Substitutions in a minibinder against a Kribbella DUF600 family protein

The target is a DUF600 family protein from Kribbella.

Target sequence: MNDEVKDLLSEIAQALARSAPEDWHVLTLRISCAGDMTQTGLIATRTSGTLNRTVRLDDDGHLAALQLRRAMHQPGKGSWYNAHLTLDKFAQLDAVYDYDNPPFHGDVEPRFLIEDQRLYPREPAMLPLWHPCRPGGPSLPLCGEDD

Starting binder sequence: MELEINVDGEKHIAKVIEKREKDGVLIVSLLIENVNTGEERIYTIFWPLNPDFTEEDYDKEIEEMIREVVKSLR

Co-folded model of the target and the binder:
């Protein structure tokens, strides 16, 4: 289990390195998932400090990112909705996983979140307050619905 | 496919520049231009293929995801 995650992270790091443009300093891969849908964005910070936002990750890297989310599934705890993977020039890969904020900045159709709960079930009490599958229907907002 | 999307008062043009299928997964690359600044970004969206989905179903999903991607570019 943990070995599969380590292998997938290594595969993603290799794909990032293959995608690296000239004069890169740091590569950041953002991943967002709900159900069977995944979105990635790749940003290279240049040594000058400017950003290159048109870097393409190859398809093997994208498939490895999809498999990473599946491999990190834990029974009753689901998987993360968002991740940031950062690679530096020393081949150090840092990964941050987000289990609590909605994917796609919350603009995802509820059906993807419902399918996500079917595929990666969380115990009902572990679902975030915004999740359509949380028991008792929509969670009541605090004094501001936008909160 | 090409869409105009306004986010926080800035106009963005999003184009599907490539669609690919690999290992049962549909992979869609987007080029997004902020018209106000000229800045361009590439994002990729992918799904496992669903035999019950038509091309129109995928186009609708892609459009919805383009709107999300543009909002997430910060």
């Amino acid at each position: 289990m943990n070995d599969e995650v380590k292998d997938l992270l290594s595969e993603i790091a290799q794909a990032l390195a293959r995608s690296a443009p000239e004069d890169w300093h740091v590569l950041t891969l953002r991943i967002s998932c709900a159900g069977d849908m995944t979105q990635t964005g790749l940003i290279a910070t240049r040594t000058s400090g400017t950003l290159n936002r048109t870097v393409r990750l190859d398809d093997d890297g994208h498939l490895a990112a999809l498999q990473l989310r599946r491999a990190m599934h834990q029974p009753g705890k689901g998987s993360w909705y968002n991740a940031h993977l950062t690679l530096d020039k020393f081949a150090q890969l840092d990964a941050v996983y987000d289990y609590d904020n909605p994917p796609f900045h919350g603009d995802v159709e509820p059906r993807f979140l419902i399918e996500d709960q079917r595929l990666y079930p969380r115990e009902p009490a572990m679902l975030p307050l915004w999740h359509p599958c949380r028991p008792g229907g929509p969670s009541l907002p605090l004094c501001g619905e936008d909160d | 496919m090409e869409l105009e999307i306004n986010v926080d008062g800035e106009k963005h043009i999003a184009k599907v520049i490539e669609k690919r299928e690999k290992d049962g997964v549909l992979i869609v690359s987007l080029l997004i231009e902020n018209v106000n600044t000229g800045e361009e970004r590439i994002y990729t969206i992918f799904w496992p293929l669903n035999p019950d989905f038509t091309e129109e179903d995928y186009d609708k999903e892609i459009e919805e995801m383009i709107r999300e991607v543009v909002k997430s570019l910060r």

All structures here, and all verdicts on whether a substitution strengthens, weakens or maintains binding, are computed rather than measured.

Design 1. Arg20, on the binder's second strand, rests against the target's Asp59 and forms a salt bridge with it, while lying near the like charge of target Arg56. What does R20Q do to the starting design?

Prediction: The substitution is expected to hurt, and the starting design is retained. The calculation finds no reliable placement for this binder, so no contacts can be assigned to Gln20 and the reason for the setback is uncertain.

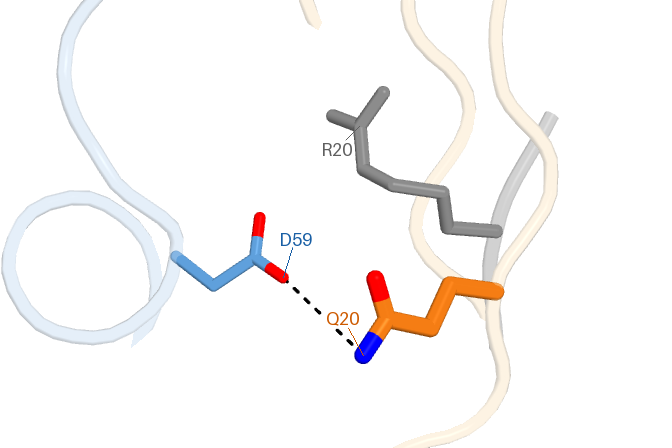
R20Q beside target Asp59, with the old side chain in gray, the new one in orange and the target's residues in blue. In every panel, a dashed line is a polar contact in that particular model; only those that persist from model to model count as bonds in the text.

Design 2. On the binder's fourth strand, Phe46 makes a backbone hydrogen bond with target Thr38 and packs against the target's Thr38, Thr40, His62 and Leu66. How does F46L fare?

Prediction: It comes out far ahead, and F46L is carried forward. Leu46 preserves the backbone bond and the packing against Thr38, His62 and Leu66, giving up Thr40. A smaller, branched hydrophobic side chain probably fits between the target's strand and helix more comfortably than a rigid ring.

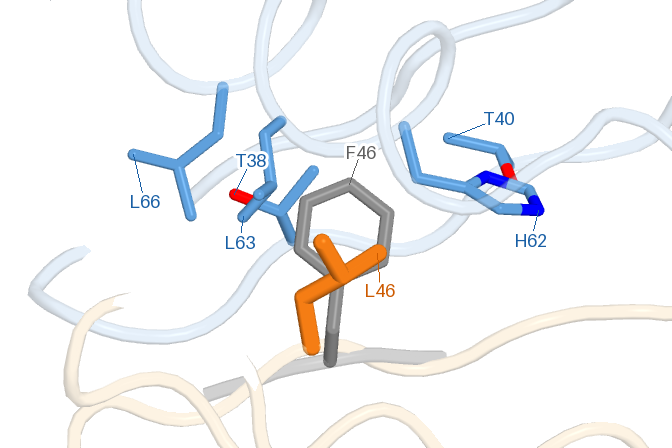
F46L among target Thr38, Thr40, His62, Leu63 and Leu66.

Design 3. Glu64, in the binder's helix, forms a salt bridge with target Arg111 but sits close to the negative charge of target Glu109. What follows from E64Y?

Prediction: The substitution is favored by the calculation and joins F46L in the best design so far. Tyr64 lies against the target's Glu109 and Phe112. Burying an aromatic surface and relieving the repulsion plausibly outweigh the lost salt bridge.

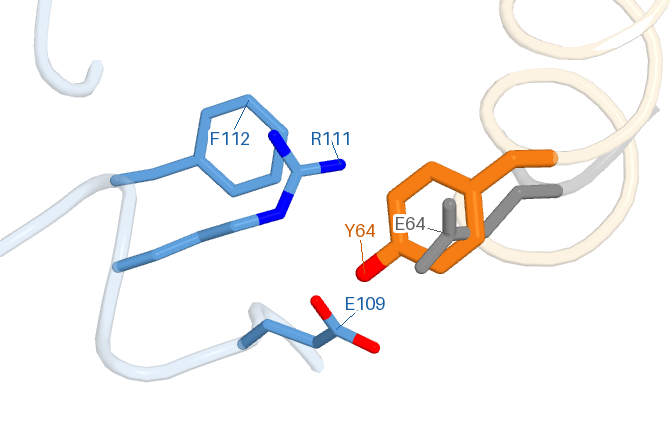
E64Y with target Glu109, Arg111 and Phe112.

Design 4. Ile42, on the binder's fourth strand, pairs its backbone with that of target Arg53 and touches target Thr54 and Arg56. Does I42Q change the outlook?

Prediction: It is predicted to be neutral, so Ile42 stays. Gln42 makes the same contacts. Elsewhere, binder Ser29 and Thr44 gain hydrogen bonds to target Arg56 and His62, respectively, while binder Ile45 loses touch with target Met37. The position may tolerate either side chain because its hydrogen bond runs through the backbone.

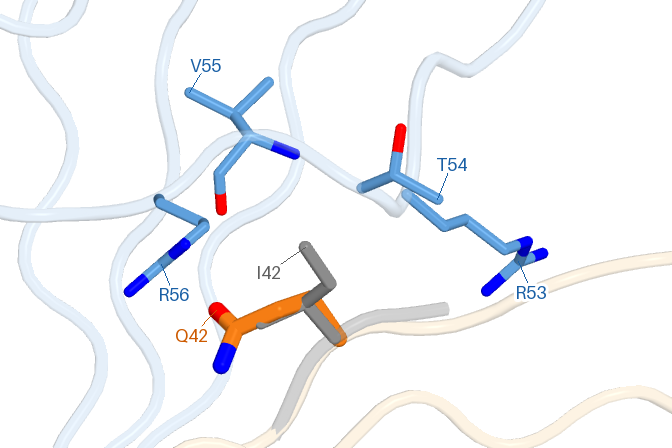
I42Q alongside target Arg53, Thr54, Val55 and Arg56.

Design 5. Glu18, on the binder's second strand, forms a salt bridge with the target's Arg56. What is the effect of putting a large aromatic residue there with E18W?

Prediction: This design is inferior by the score and is set aside. Trp18 only grazes Arg56. Tryptophan can stack against arginine, but here it appears to remove a charge pair without supplying useful packing in exchange.

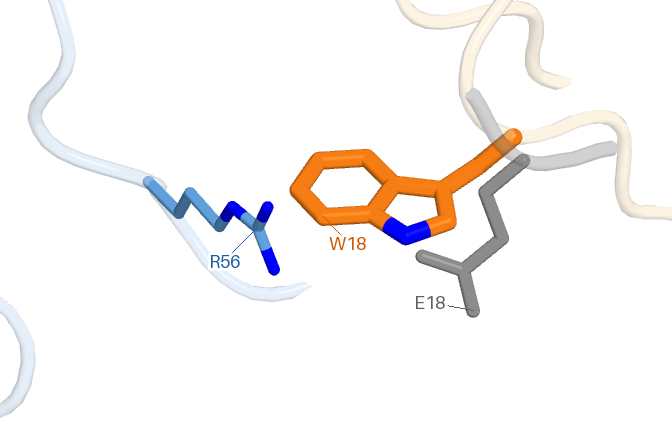
E18W near target Arg56.

Design 6. Near the end of the binder's helix, Lys71 leans against Asp107 in a target loop. How does K71Q compare with the best design so far?

Prediction: The two come out about level, and Lys71 is kept. Gln71 rests against Asp107 as the lysine does, which suggests that this contact has little need of a positive charge.

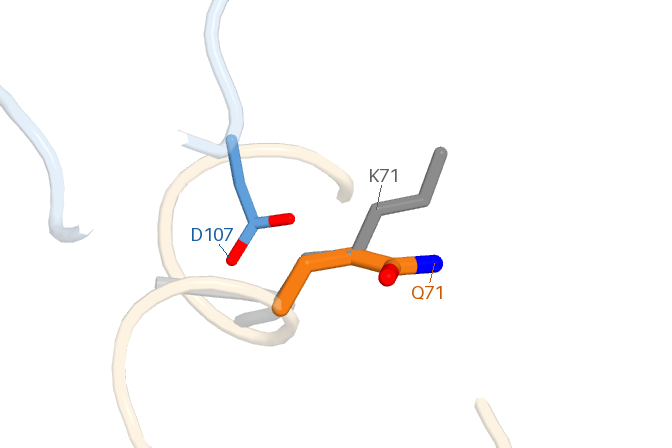
K71Q next to target Asp107.

Design 7. Tyr64 in the binder's helix contacts the target's Glu109 and Phe112. What happens when Y64D replaces it with a short acidic side chain?

Prediction: The substitution is predicted to be deleterious, so Tyr64 remains. Asp64 has no persistent contact with the target. Both acidic residues seen at this position trail tyrosine, consistent with a site that rewards a large uncharged side chain able to reach Phe112.

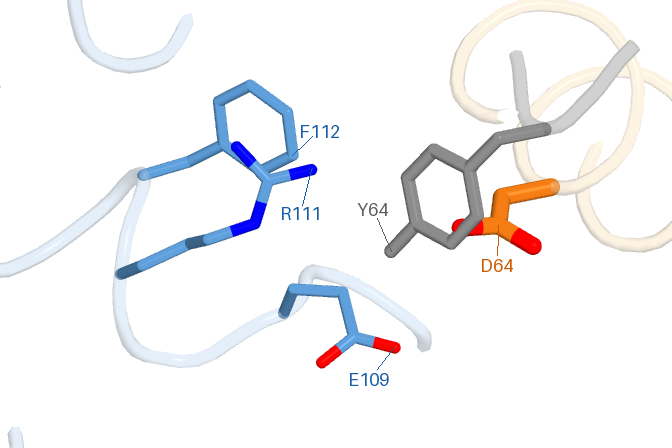
Y64D with target Glu109, Arg111 and Phe112.

Design 8. Tyr43, on the binder's fourth strand, lies across Gln39 and Gly41 of the neighboring target strand. What does the calculation make of Y43E?

Prediction: It is expected to help, and Y43E is carried forward with F46L/E64Y. Glu43 forms a salt bridge with target Arg30 and a hydrogen bond with target Gln39. This polar patch seems better matched by a carboxylate that accepts hydrogen bonds than by a ring that simply covers it, even though binder Arg41 now lies near the like charge of Arg30.

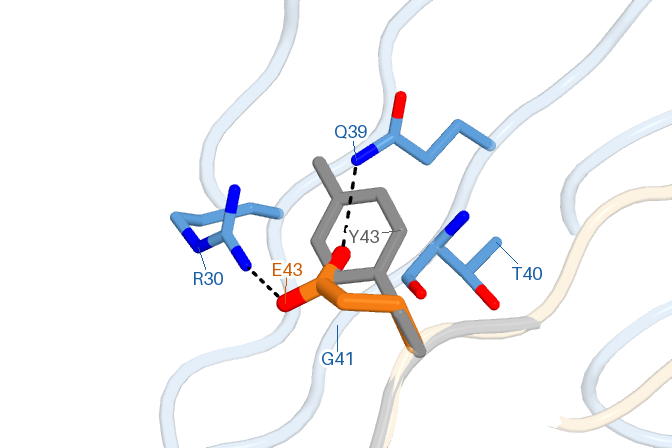
Y43E facing target Arg30, Gln39, Thr40 and Gly41.

Design 9. Binder Glu18 still pairs with the positive charge of target Arg56. What comes of reversing its charge with E18R?

Prediction: The calculation has no real preference, and Glu18 is retained. Arg18 packs against Arg56 despite their like charges and forms a salt bridge with target Asp59. Meanwhile, binder Arg20 loses its own bridge to Asp59 and is no longer close to Arg56. The exchanges may cancel out: either charged residue at position 18 finds a salt-bridge partner, which tryptophan cannot do.

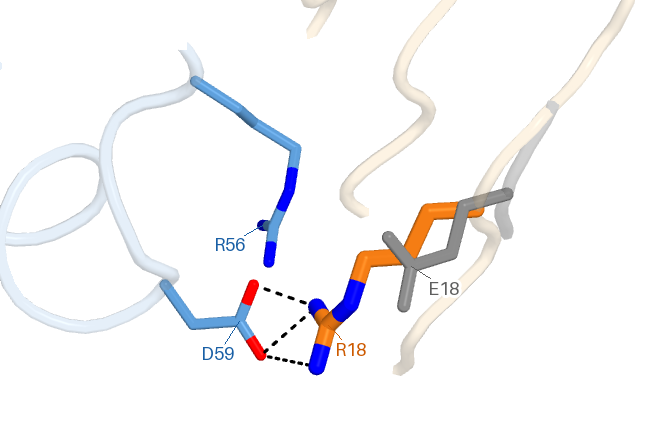
E18R with target Arg56 and Asp59.

Design 10. In the best design so far, Glu39 on the binder's fourth strand makes only glancing contact with target Arg53. Does E39I make a difference?

Prediction: The design is about equal by the score and is not adopted. Ile39 does settle against Arg53, but the added packing brings no evident benefit, perhaps because this spot is peripheral to the interface.

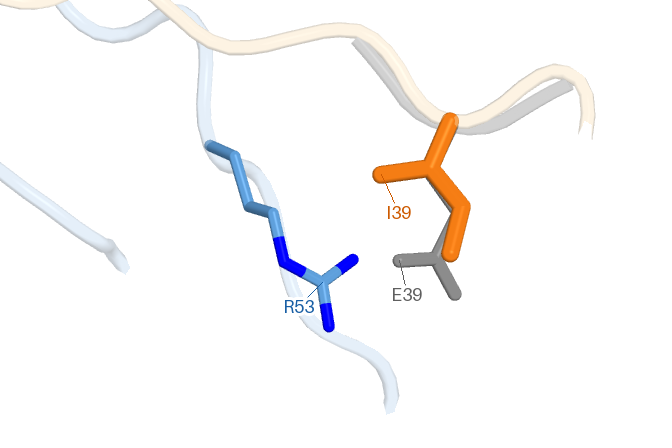
E39I beside target Arg53.

Design 11. The next residue along the binder's strand, Glu40, just brushes the target's Arg53 and Thr54. What is expected of E40Y?

Prediction: It is expected neither to help nor to hurt, and Glu40 stays. Tyr40 has the same faint contact with those residues. The larger side chain apparently finds no additional target surface to engage.

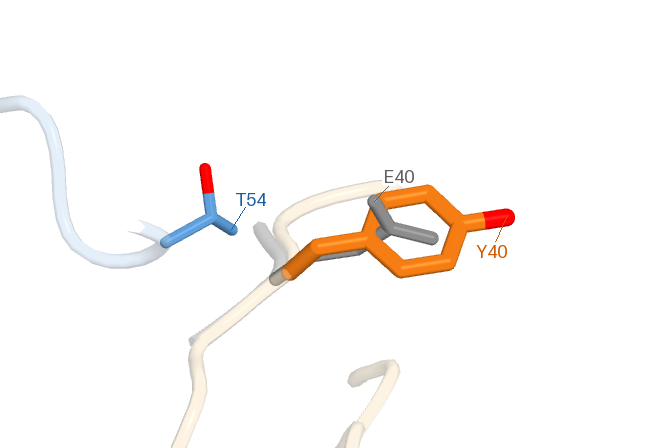
E40Y near target Thr54.

Design 12. Glu68, in the binder's helix, lightly touches the target's loop residues Asp107 and Val108. How does the shorter, uncharged side chain of E68N perform?

Prediction: The substitution is predicted to be neutral and is left out. Asn68 keeps only a marginal contact with Asp107. Removing a negative charge near an acidic loop could relieve repulsion, but these contacts may be too slight for that to matter.

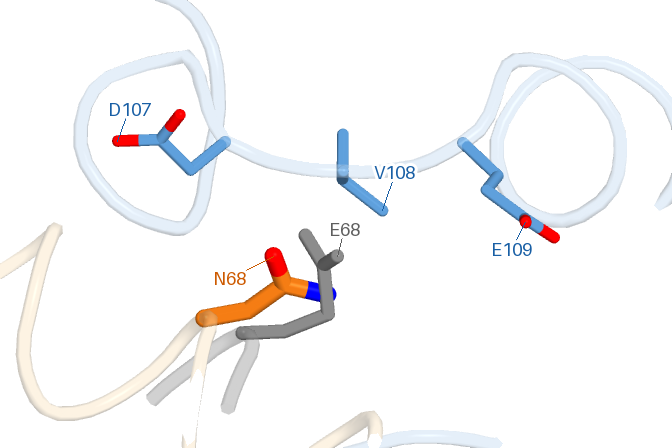
E68N with target Asp107, Val108 and Glu109.

Design 13. Binder Arg20 forms a salt bridge with target Asp59 and lies close to target Arg56. What results from placing proline in the second strand with R20P?

Prediction: It comes out roughly even with the best design so far, which keeps Arg20. Pro20 scarcely reaches Arg56 or Asp59. Binder Glu18 now packs against Arg56 but approaches the like charge of Asp59, binder Ser29 gains a hydrogen bond to Arg56, and binder Leu46 loses contact with target Leu63 and Leu66. The Arg20 bridge thus seems dispensable in this design. The contacts do not explain why proline is tolerated here while glutamine is disfavored in the starting design.

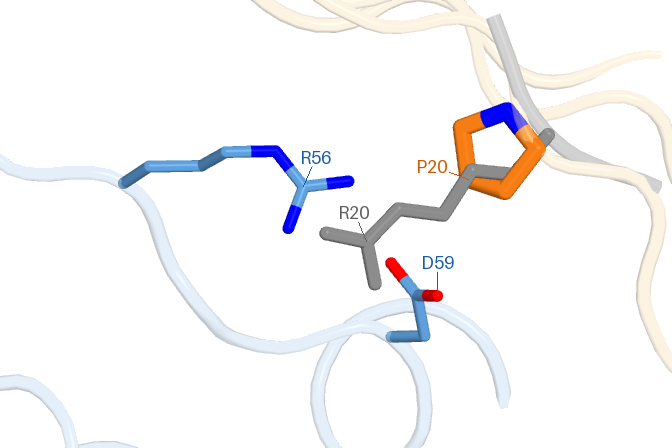
R20P with target Arg56 and Asp59.

Design 14. Ile27, on the binder's third strand, sits against Asp59 and Leu63 of the target's helix. Where does I27Y leave the design?

Prediction: It comes out behind, so Ile27 is kept. Tyr27 contacts target His62 instead. Binder Lys22 and Asp23 both lose their packing against Leu63, although Lys22 picks up contact with Asp59. The ring is probably too bulky for this spot and disturbs how the neighboring binder residues meet the helix.

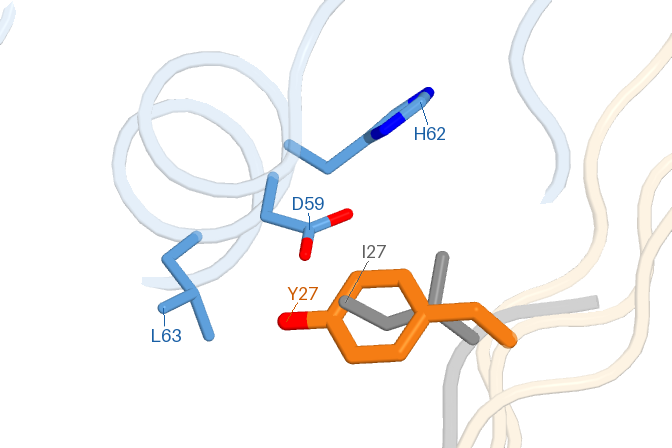
I27Y against target Asp59, His62 and Leu63.

Design 15. Binder Glu43 has a salt bridge to target Arg30 and a hydrogen bond to target Gln39. What does shortening it with E43D do?

Prediction: The substitution is neither favored nor disfavored, and Glu43 remains. Asp43 keeps the hydrogen bond to Gln39 without the salt bridge. The advantage over tyrosine may therefore owe more to that hydrogen bond, or to having a smaller acidic side chain, than to direct pairing with Arg30.

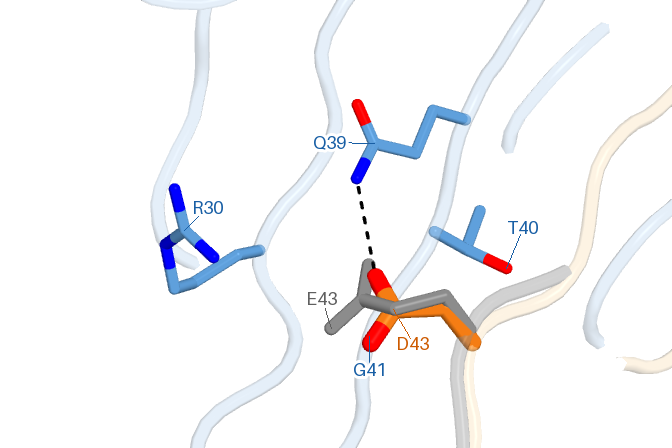
E43D facing target Arg30, Gln39, Thr40 and Gly41.

Design 16. Trp47, on the binder's fourth strand, rests on the target's Met37. How does W47M compare?

Prediction: It is predicted to be beneficial and is adopted. Met47 maintains the contact with Met37. In the binder's helix, Met65 gains packing against target Phe104 and Glu68 gains a hydrogen bond to the backbone of target Val108, while binder Leu46 loses touch with target Leu63. A slimmer, flexible side chain may let the helix settle closer to the target's loop.

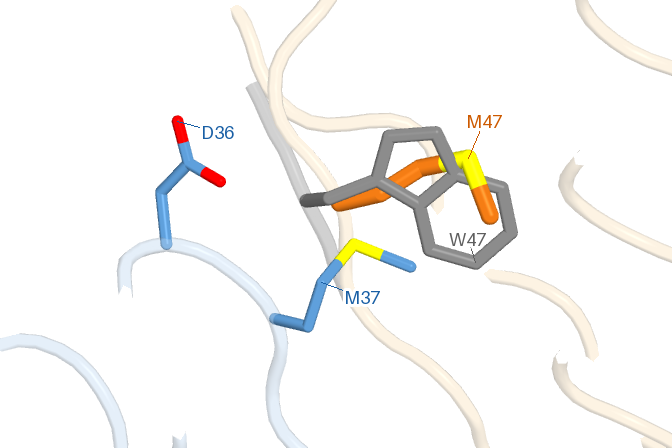
W47M beside target Asp36 and Met37.

The best design overall carries Y43E/F46L/W47M/E64Y. It is far superior to the start by the score, and its interface is predicted with confidence.

Final binder sequence: MELEINVDGEKHIAKVIEKREKDGVLIVSLLIENVNTGEERIETILMPLNPDFTEEDYDKEIEYMIREVVKSLR

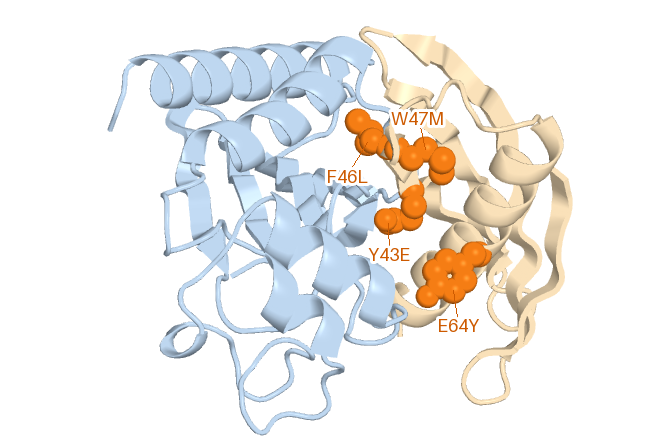
The whole final complex, with the target in pale blue, the binder in pale orange and the side chains of Y43E/F46L/W47M/E64Y as orange spheres.

Against this target, the predictions favor a binder whose fourth strand makes backbone hydrogen bonds from positions 42, 44 and 46 to the target's Arg53, Thr40 and Thr38. Along that strand they prefer moderate side chains to aromatic rings: above all leucine at 46, against target His62 and Leu66, but also methionine at 47, against target Met37, and an acidic residue at 43 that can hydrogen bond to target Gln39. A ring is favored at position 64 of the binder's helix, where tyrosine meets target Glu109 and Phe112.

On the binder's other strands, the calculation favors a compact hydrophobic residue at 27, beside target Leu63, and a charged residue at 18 that can pair with target Arg56 or Asp59. It argues against tryptophan at 18, glutamine at 20, tyrosine at 27 and acidic residues at 64. Binder positions 39, 40, 42, 68 and 71 accept the substitutions tried with little change in predicted binding.